The target is the bacterial ribonuclease VapC.

Target sequence: MMLMDVNVLVYAHREDAKDHRAYRDWLEFVINSNTAYGFSELVLSGFIRVVTHPKVFEKPSSLEVAIAFAQQFRSAEYAVCLAPGRNHWDLFLQCVQSISAQGNDIPDAYHAALALEWDCDWVTADKGFRRFKGLRVRHPLK

Starting minibinder sequence: SNLDPTEIRKAQLKAVEEAMAEHKKITEGIKKLSGSYSDEAKALIKAMKELARRILKHEISDEEFEAKMASIREPLAKLRAELEALQ

Every structure and binding outcome described here comes from prediction, and none was measured.

## Variant 1: L13V

The substitution L13V, in the binder's first helix, ranked worse than the starting design. Neither sequence could be placed on the target with confidence, so contacts offered no explanation. Valine is shorter than leucine and branches close to the backbone, which makes it less suited to a helix, and either difference may have mattered. The starting design remained the parent, the best design so far and the basis for the next variant.

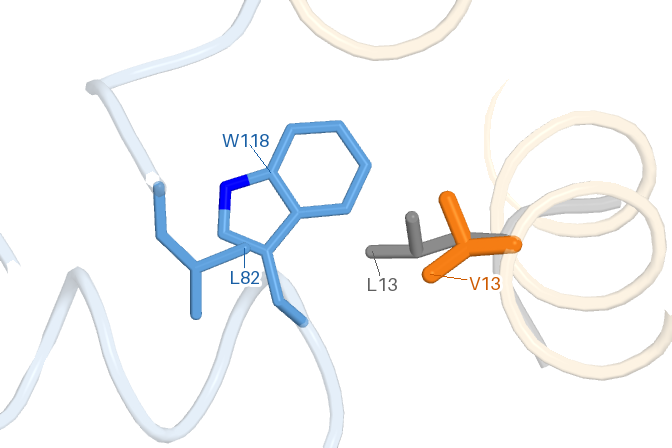
L13V near target Leu82 and Trp118, with the old side chain in gray, the new one in orange and the target's residues in blue. Throughout, dashed lines are the polar contacts of just the one model drawn; the discussion ignores those that don't recur across predictions.

## Variant 2: Y37V

Y37V, in a binder loop, ranked about the same as the parent and was not kept. It exchanged a large aromatic side chain for a small aliphatic one. With no reliable binding geometry before or after, the tie said little about what tyrosine might contribute to a formed interface.

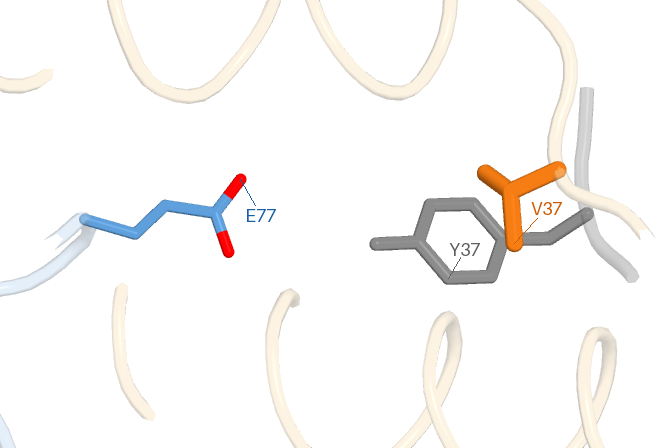
Y37V, shown with target Glu77.

## Variant 3: T6G

With T6G, near the start of the first helix, the design ranked far better. The parent had lacked a dependable placement on the target, whereas this variant had one, in which Gly6 just grazed target Asn87. So light a contact hardly explained the gain. Removing the branched threonine side chain may have relieved crowding or let the end of the helix adjust. The T6G variant became the parent.

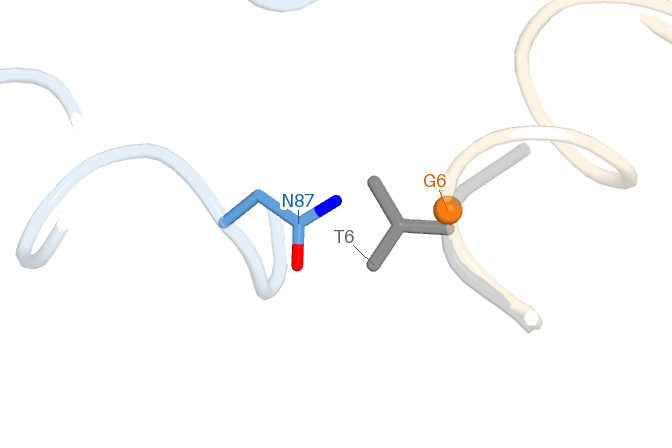
T6G, shown with target Asn87.

## Variant 4: K10Y

K10Y, in the first helix, was expected to reduce affinity sharply. In the parent, Lys10 lay against target Asp119, and with tyrosine there the complex was no longer confidently predicted. A flexible, positively charged side chain plausibly suited this acidic neighbor better than a bulky, neutral ring. Lys10 stayed.

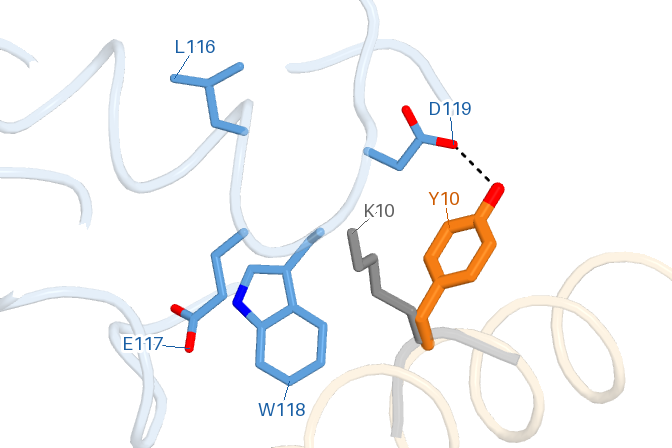
K10Y, shown with target Leu116, Glu117, Trp118 and Asp119.

## Variant 5: E17K

The predicted effect of E17K, a charge reversal in the first helix, was strongly negative. Binder Glu17 had rested against target Met1 and formed a hydrogen bond to its backbone, while the lysine variant had no trustworthy placement. A long, positive side chain may have been poorly accommodated beside the target's amino terminus, although this variant alone could not separate that from the loss of glutamate. The parent was unchanged.

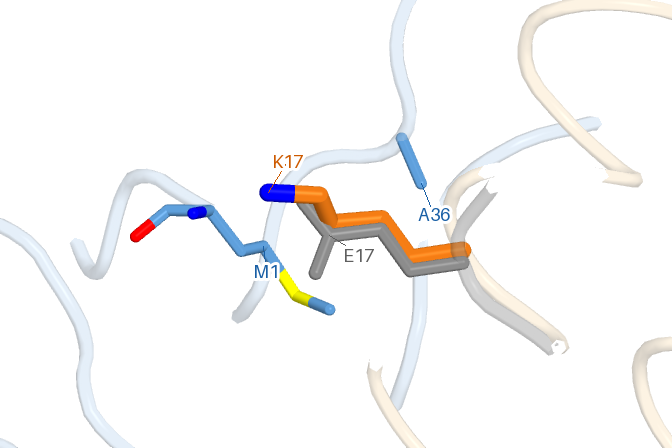
E17K, shown with target Met1 and Ala36.

## Variant 6: E17A

E17A, at the same position, was expected to enhance affinity. The hydrogen bond to target Met1 disappeared, and Ala17 made only light contact with target Met1 and Ala36. Glutamate was therefore dispensable, which suggested that the trouble with E17K had been the lysine itself. A small, neutral residue that favors helices seemed to fit here better than either long, charged one. E17A joined T6G in the parent.

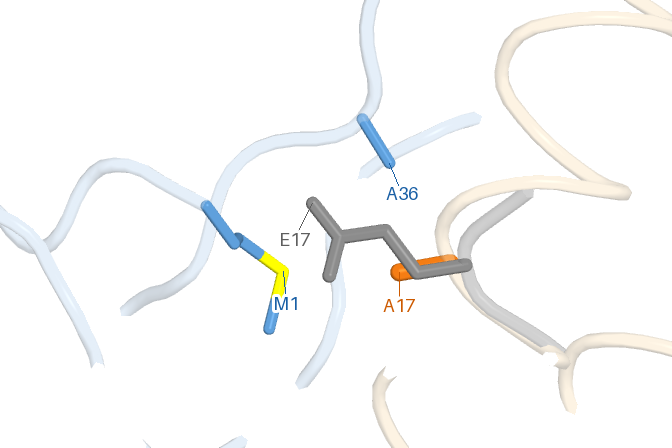
E17A, shown with target Met1 and Ala36.

## Variant 7: K14R

K14R, in the first helix, left the ranking essentially unchanged. Binder Lys14 had no lasting contact with the target, whereas arginine formed a salt bridge with target Asp119. An exposed ion pair can cost about as much in lost hydration and mobility as it returns, which may be why no benefit appeared. The substitution was not carried forward.

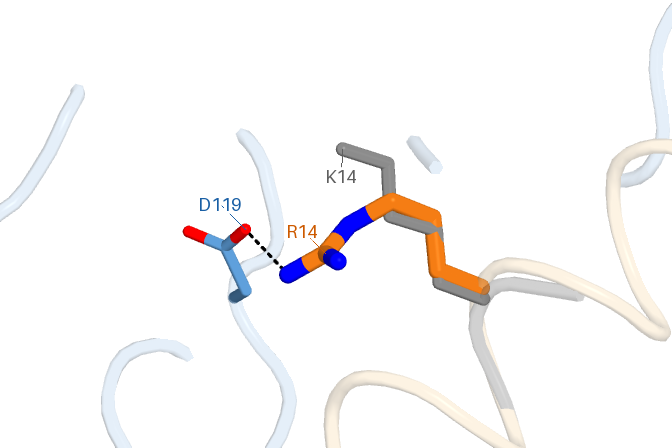
K14R, shown with target Asp119.

## Variant 8: I45K

The I45K variant, altered in the second helix, was expected to be a much weaker binder. Ile45 had packed against target Glu77 and Tyr78, and with lysine the binder lost its well-defined position. Although a positive charge might look attractive beside a glutamate, the result suggested that this site depended on compact, nonpolar packing. Ile45 was retained.

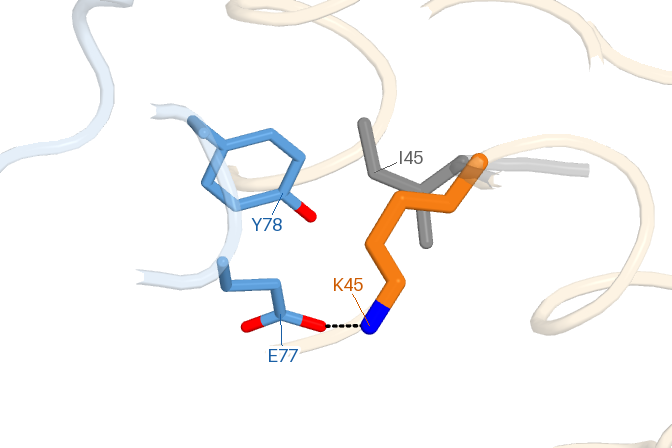
I45K, shown with target Glu77 and Tyr78.

## Variant 9: M20L

M20L, in the first helix, was expected neither to help nor to hurt. Methionine had contacted target Ala36, Tyr78 and Val80, and leucine kept Ala36 and Tyr78 but not Val80. Elsewhere, binder Tyr37 lost its hydrogen bond and packing with target Glu77. Leucine apparently covered enough of this hydrophobic patch for those losses to be tolerated, but the parent kept Met20.

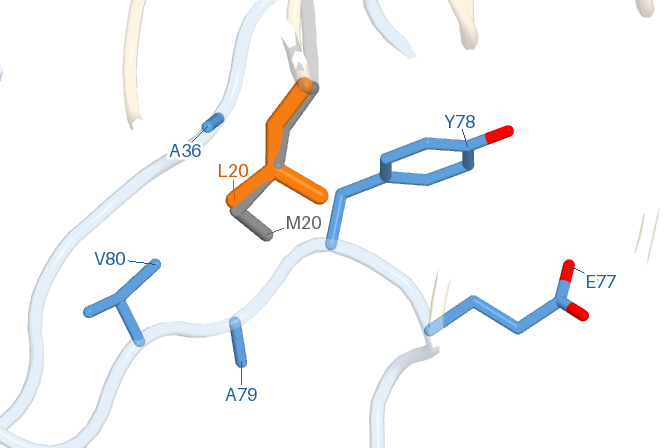
M20L, shown with target Ala36, Glu77, Tyr78, Ala79 and Val80.

## Variant 10: R9E

Reversing a charge in the first helix with R9E had a roughly neutral predicted effect. Binder Arg9 had leaned on target Trp118 while sitting near the similarly charged target Arg86. Glutamate contacted both and made a salt bridge with Arg86. Binder Pro5 and His58 also gained contacts with target Arg86 and Gly85, respectively, but binder Tyr37 lost its hydrogen bond and packing with target Glu77. The gains and losses may have canceled, and Arg9 stayed.

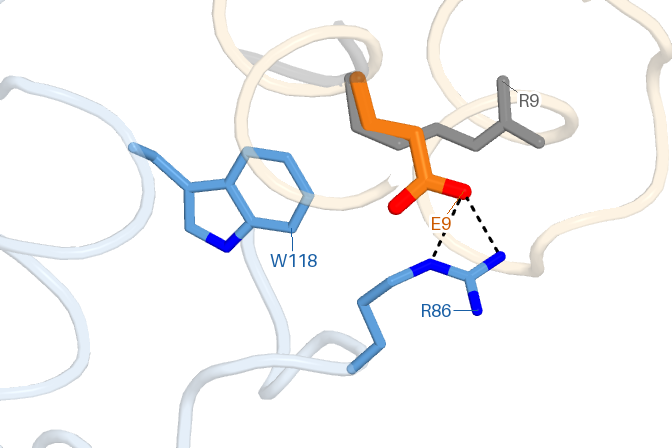
R9E, shown with target Arg86 and Trp118.

## Variant 11: K25Y

K25Y, farther along the first helix, ranked level with the parent. Binder Lys25 had lain against target Asn34, while tyrosine found no consistent partner on the target. Since that contact could be lost without evident cost, it probably contributed little. The substitution was not adopted.

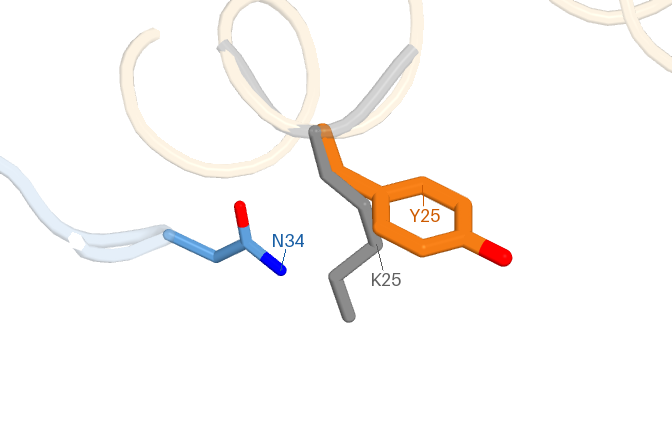
K25Y, shown with target Asn34.

## Variant 12: K49R

Predicted affinity was about the same after K49R, in the second helix. Binder Lys49 had hydrogen bonded to the backbone of target Ala76 and Glu77. Arginine instead reached the backbone of target Arg74, Ser75 and Ala79, while preserving the packing against Glu77. This stretch of backbone seemed able to accept either positively charged donor, with no advantage from the rearrangement. The parent retained Lys49.

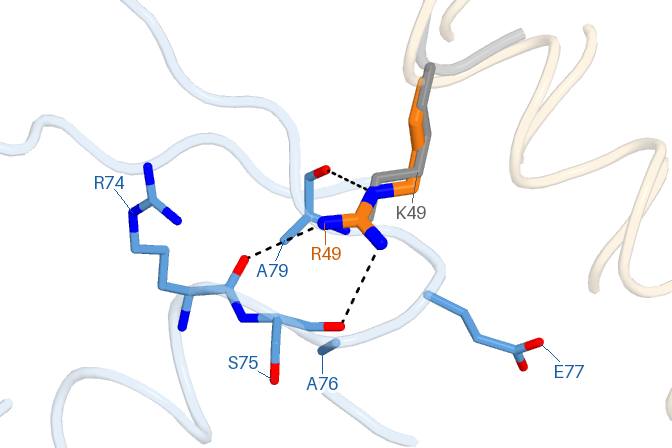
K49R, shown with target Arg74, Ser75, Ala76, Glu77 and Ala79.

## Variant 13: H58L

H58L, in the loop after the second helix, was expected to hurt binding. Binder His58 had both packed against target Arg86 and hydrogen bonded to it, whereas leucine only brushed it. A new contact between binder Pro5 and target Arg86 did not make up the difference. A purely nonpolar side chain was probably a poor partner for this charged residue, and the variant was set aside.

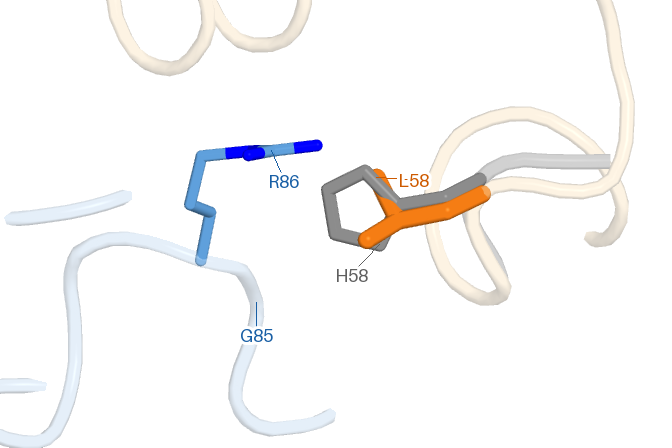
H58L, shown with target Gly85 and Arg86.

## Variant 14: H58K

At the same loop position, H58K ranked on a par with the parent. Lysine lacked the hydrogen bond and brought a positive charge close to target Arg86, yet it still packed against that residue, as binder Pro5 now did too. Taken with H58L, this suggested that sustained contact or polar character mattered more than the particular hydrogen bond. His58 remained in place.

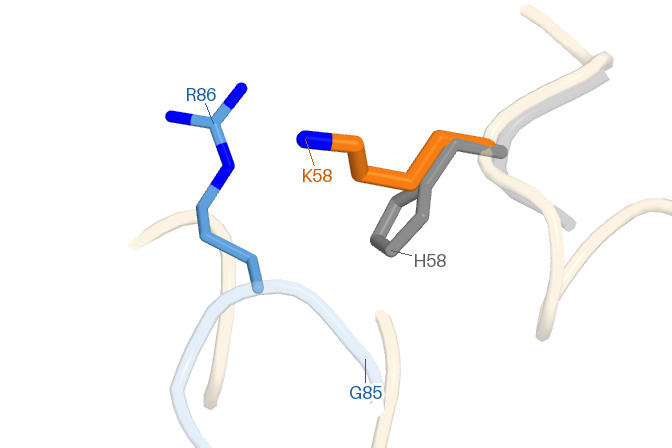
H58K, shown with target Gly85 and Arg86.

## Variant 15: T27I

For T27I, in the first helix, the predicted effect was negative. Binder Thr27 had hydrogen bonded to target Tyr78, but isoleucine, which has no hydroxyl, made no persistent target contact. Binder Tyr37 also lost its hydrogen bond and packing with target Glu77. Those Tyr37 contacts had vanished without penalty in M20L and R9E, so the missing threonine bond was the likelier cause. Thr27 was kept.

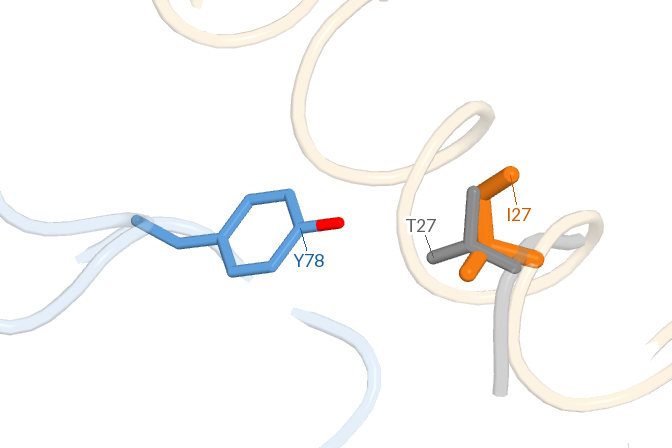
T27I, shown with target Tyr78.

## Variant 16: L56Q

L56Q, in the second helix, was expected to give a much stronger binder. Leu56 had sat against target Leu82 and Trp118. Glutamine preserved that packing and added hydrogen bonds to the backbone of target Cys81 and Ala83. Its amide can both donate and accept hydrogen bonds, so it probably satisfied backbone groups that leucine could not, while its methylene groups still met the nonpolar surface. L56Q was carried forward with T6G and E17A.

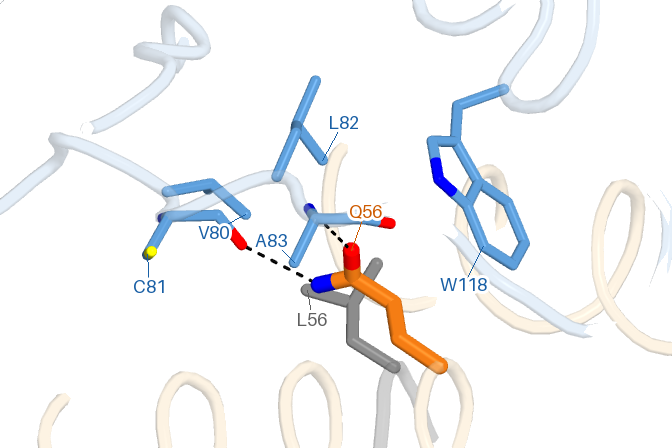
L56Q, shown with target Val80, Cys81, Leu82, Ala83 and Trp118.

## Variant 17: T27I

T27I, now made in the parent containing Gln56, ranked worse. The hydrogen bond to target Tyr78 again disappeared, leaving isoleucine in only glancing contact with it. Binder Lys24 gained a hydrogen bond to the backbone of target Thr35, while binder Tyr37 stopped packing against target Glu77. A penalty in both backgrounds strengthened the inference that the threonine hydroxyl was useful, and the parent stood.

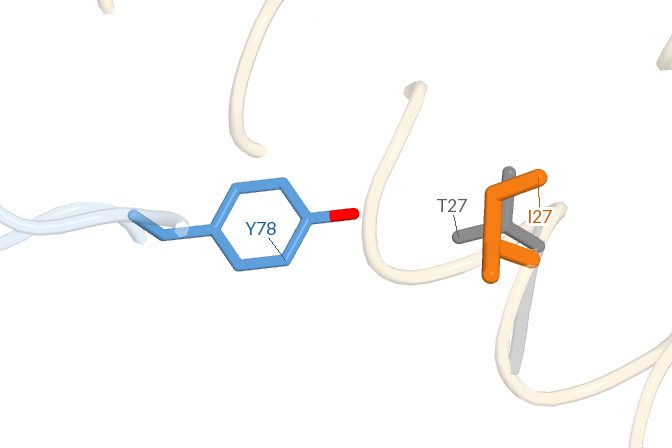
T27I in the Gln56 background, shown with target Tyr78.

## The resulting design

The best design overall carried T6G, E17A and L56Q. It ranked far better than the starting design, and its interface was predicted with confidence.

Final sequence: SNLDPGEIRKAQLKAVAEAMAEHKKITEGIKKLSGSYSDEAKALIKAMKELARRIQKHEISDEEFEAKMASIREPLAKLRAELEALQ

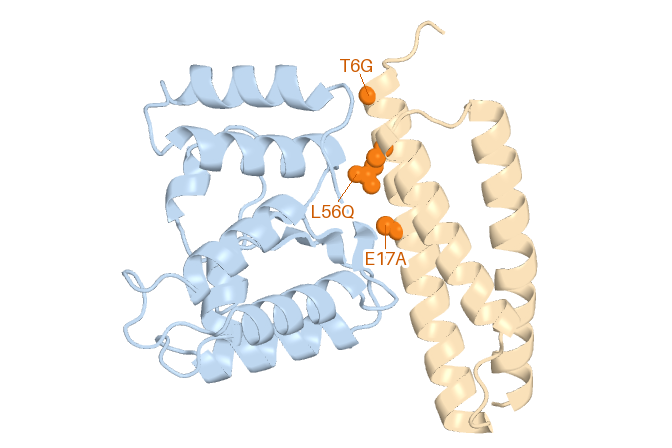
The whole final complex, with the target in pale blue, the binder in pale orange and the side chains that differ from the start as orange spheres.

## What the predictions favored

One center of the modeled interface was target Tyr78, contacted by binder Met20, His23, Lys24, Thr27 and Ile45. Here the predictions favored a small hydroxyl-bearing side chain at binder position 27 and a nonpolar one at 45. Either methionine or leucine served at 20, and either lysine or arginine at 49 could bond to the nearby target backbone.

Another center lay around target Leu82 and Trp118. The predictions favored glutamine at binder position 56, where it combined packing with hydrogen bonds to the target backbone. Binder Arg9 and Leu13 also rested on target Trp118. Nearby, lysine was preferred to tyrosine at binder position 10, beside target Asp119, and histidine or lysine to leucine at 58, beside target Arg86. Small residues did best at binder positions 6 and 17, with glycine facing target Asn87 and alanine facing target Met1.

The predictions argued against lysine at binder position 17 or 45, tyrosine at 10, and the nonpolar replacements tried at 27 and 58. Valine at 13 was also disfavored, though it was tried only before a confident complex emerged. New salt bridges from positions 9 and 14 brought no net gain. Overall, the predictions favored a binder that kept its nonpolar packing, stayed small at 6 and 17, and offered polar partners to the target's Tyr78 and to its backbone at Cys81 and Ala83.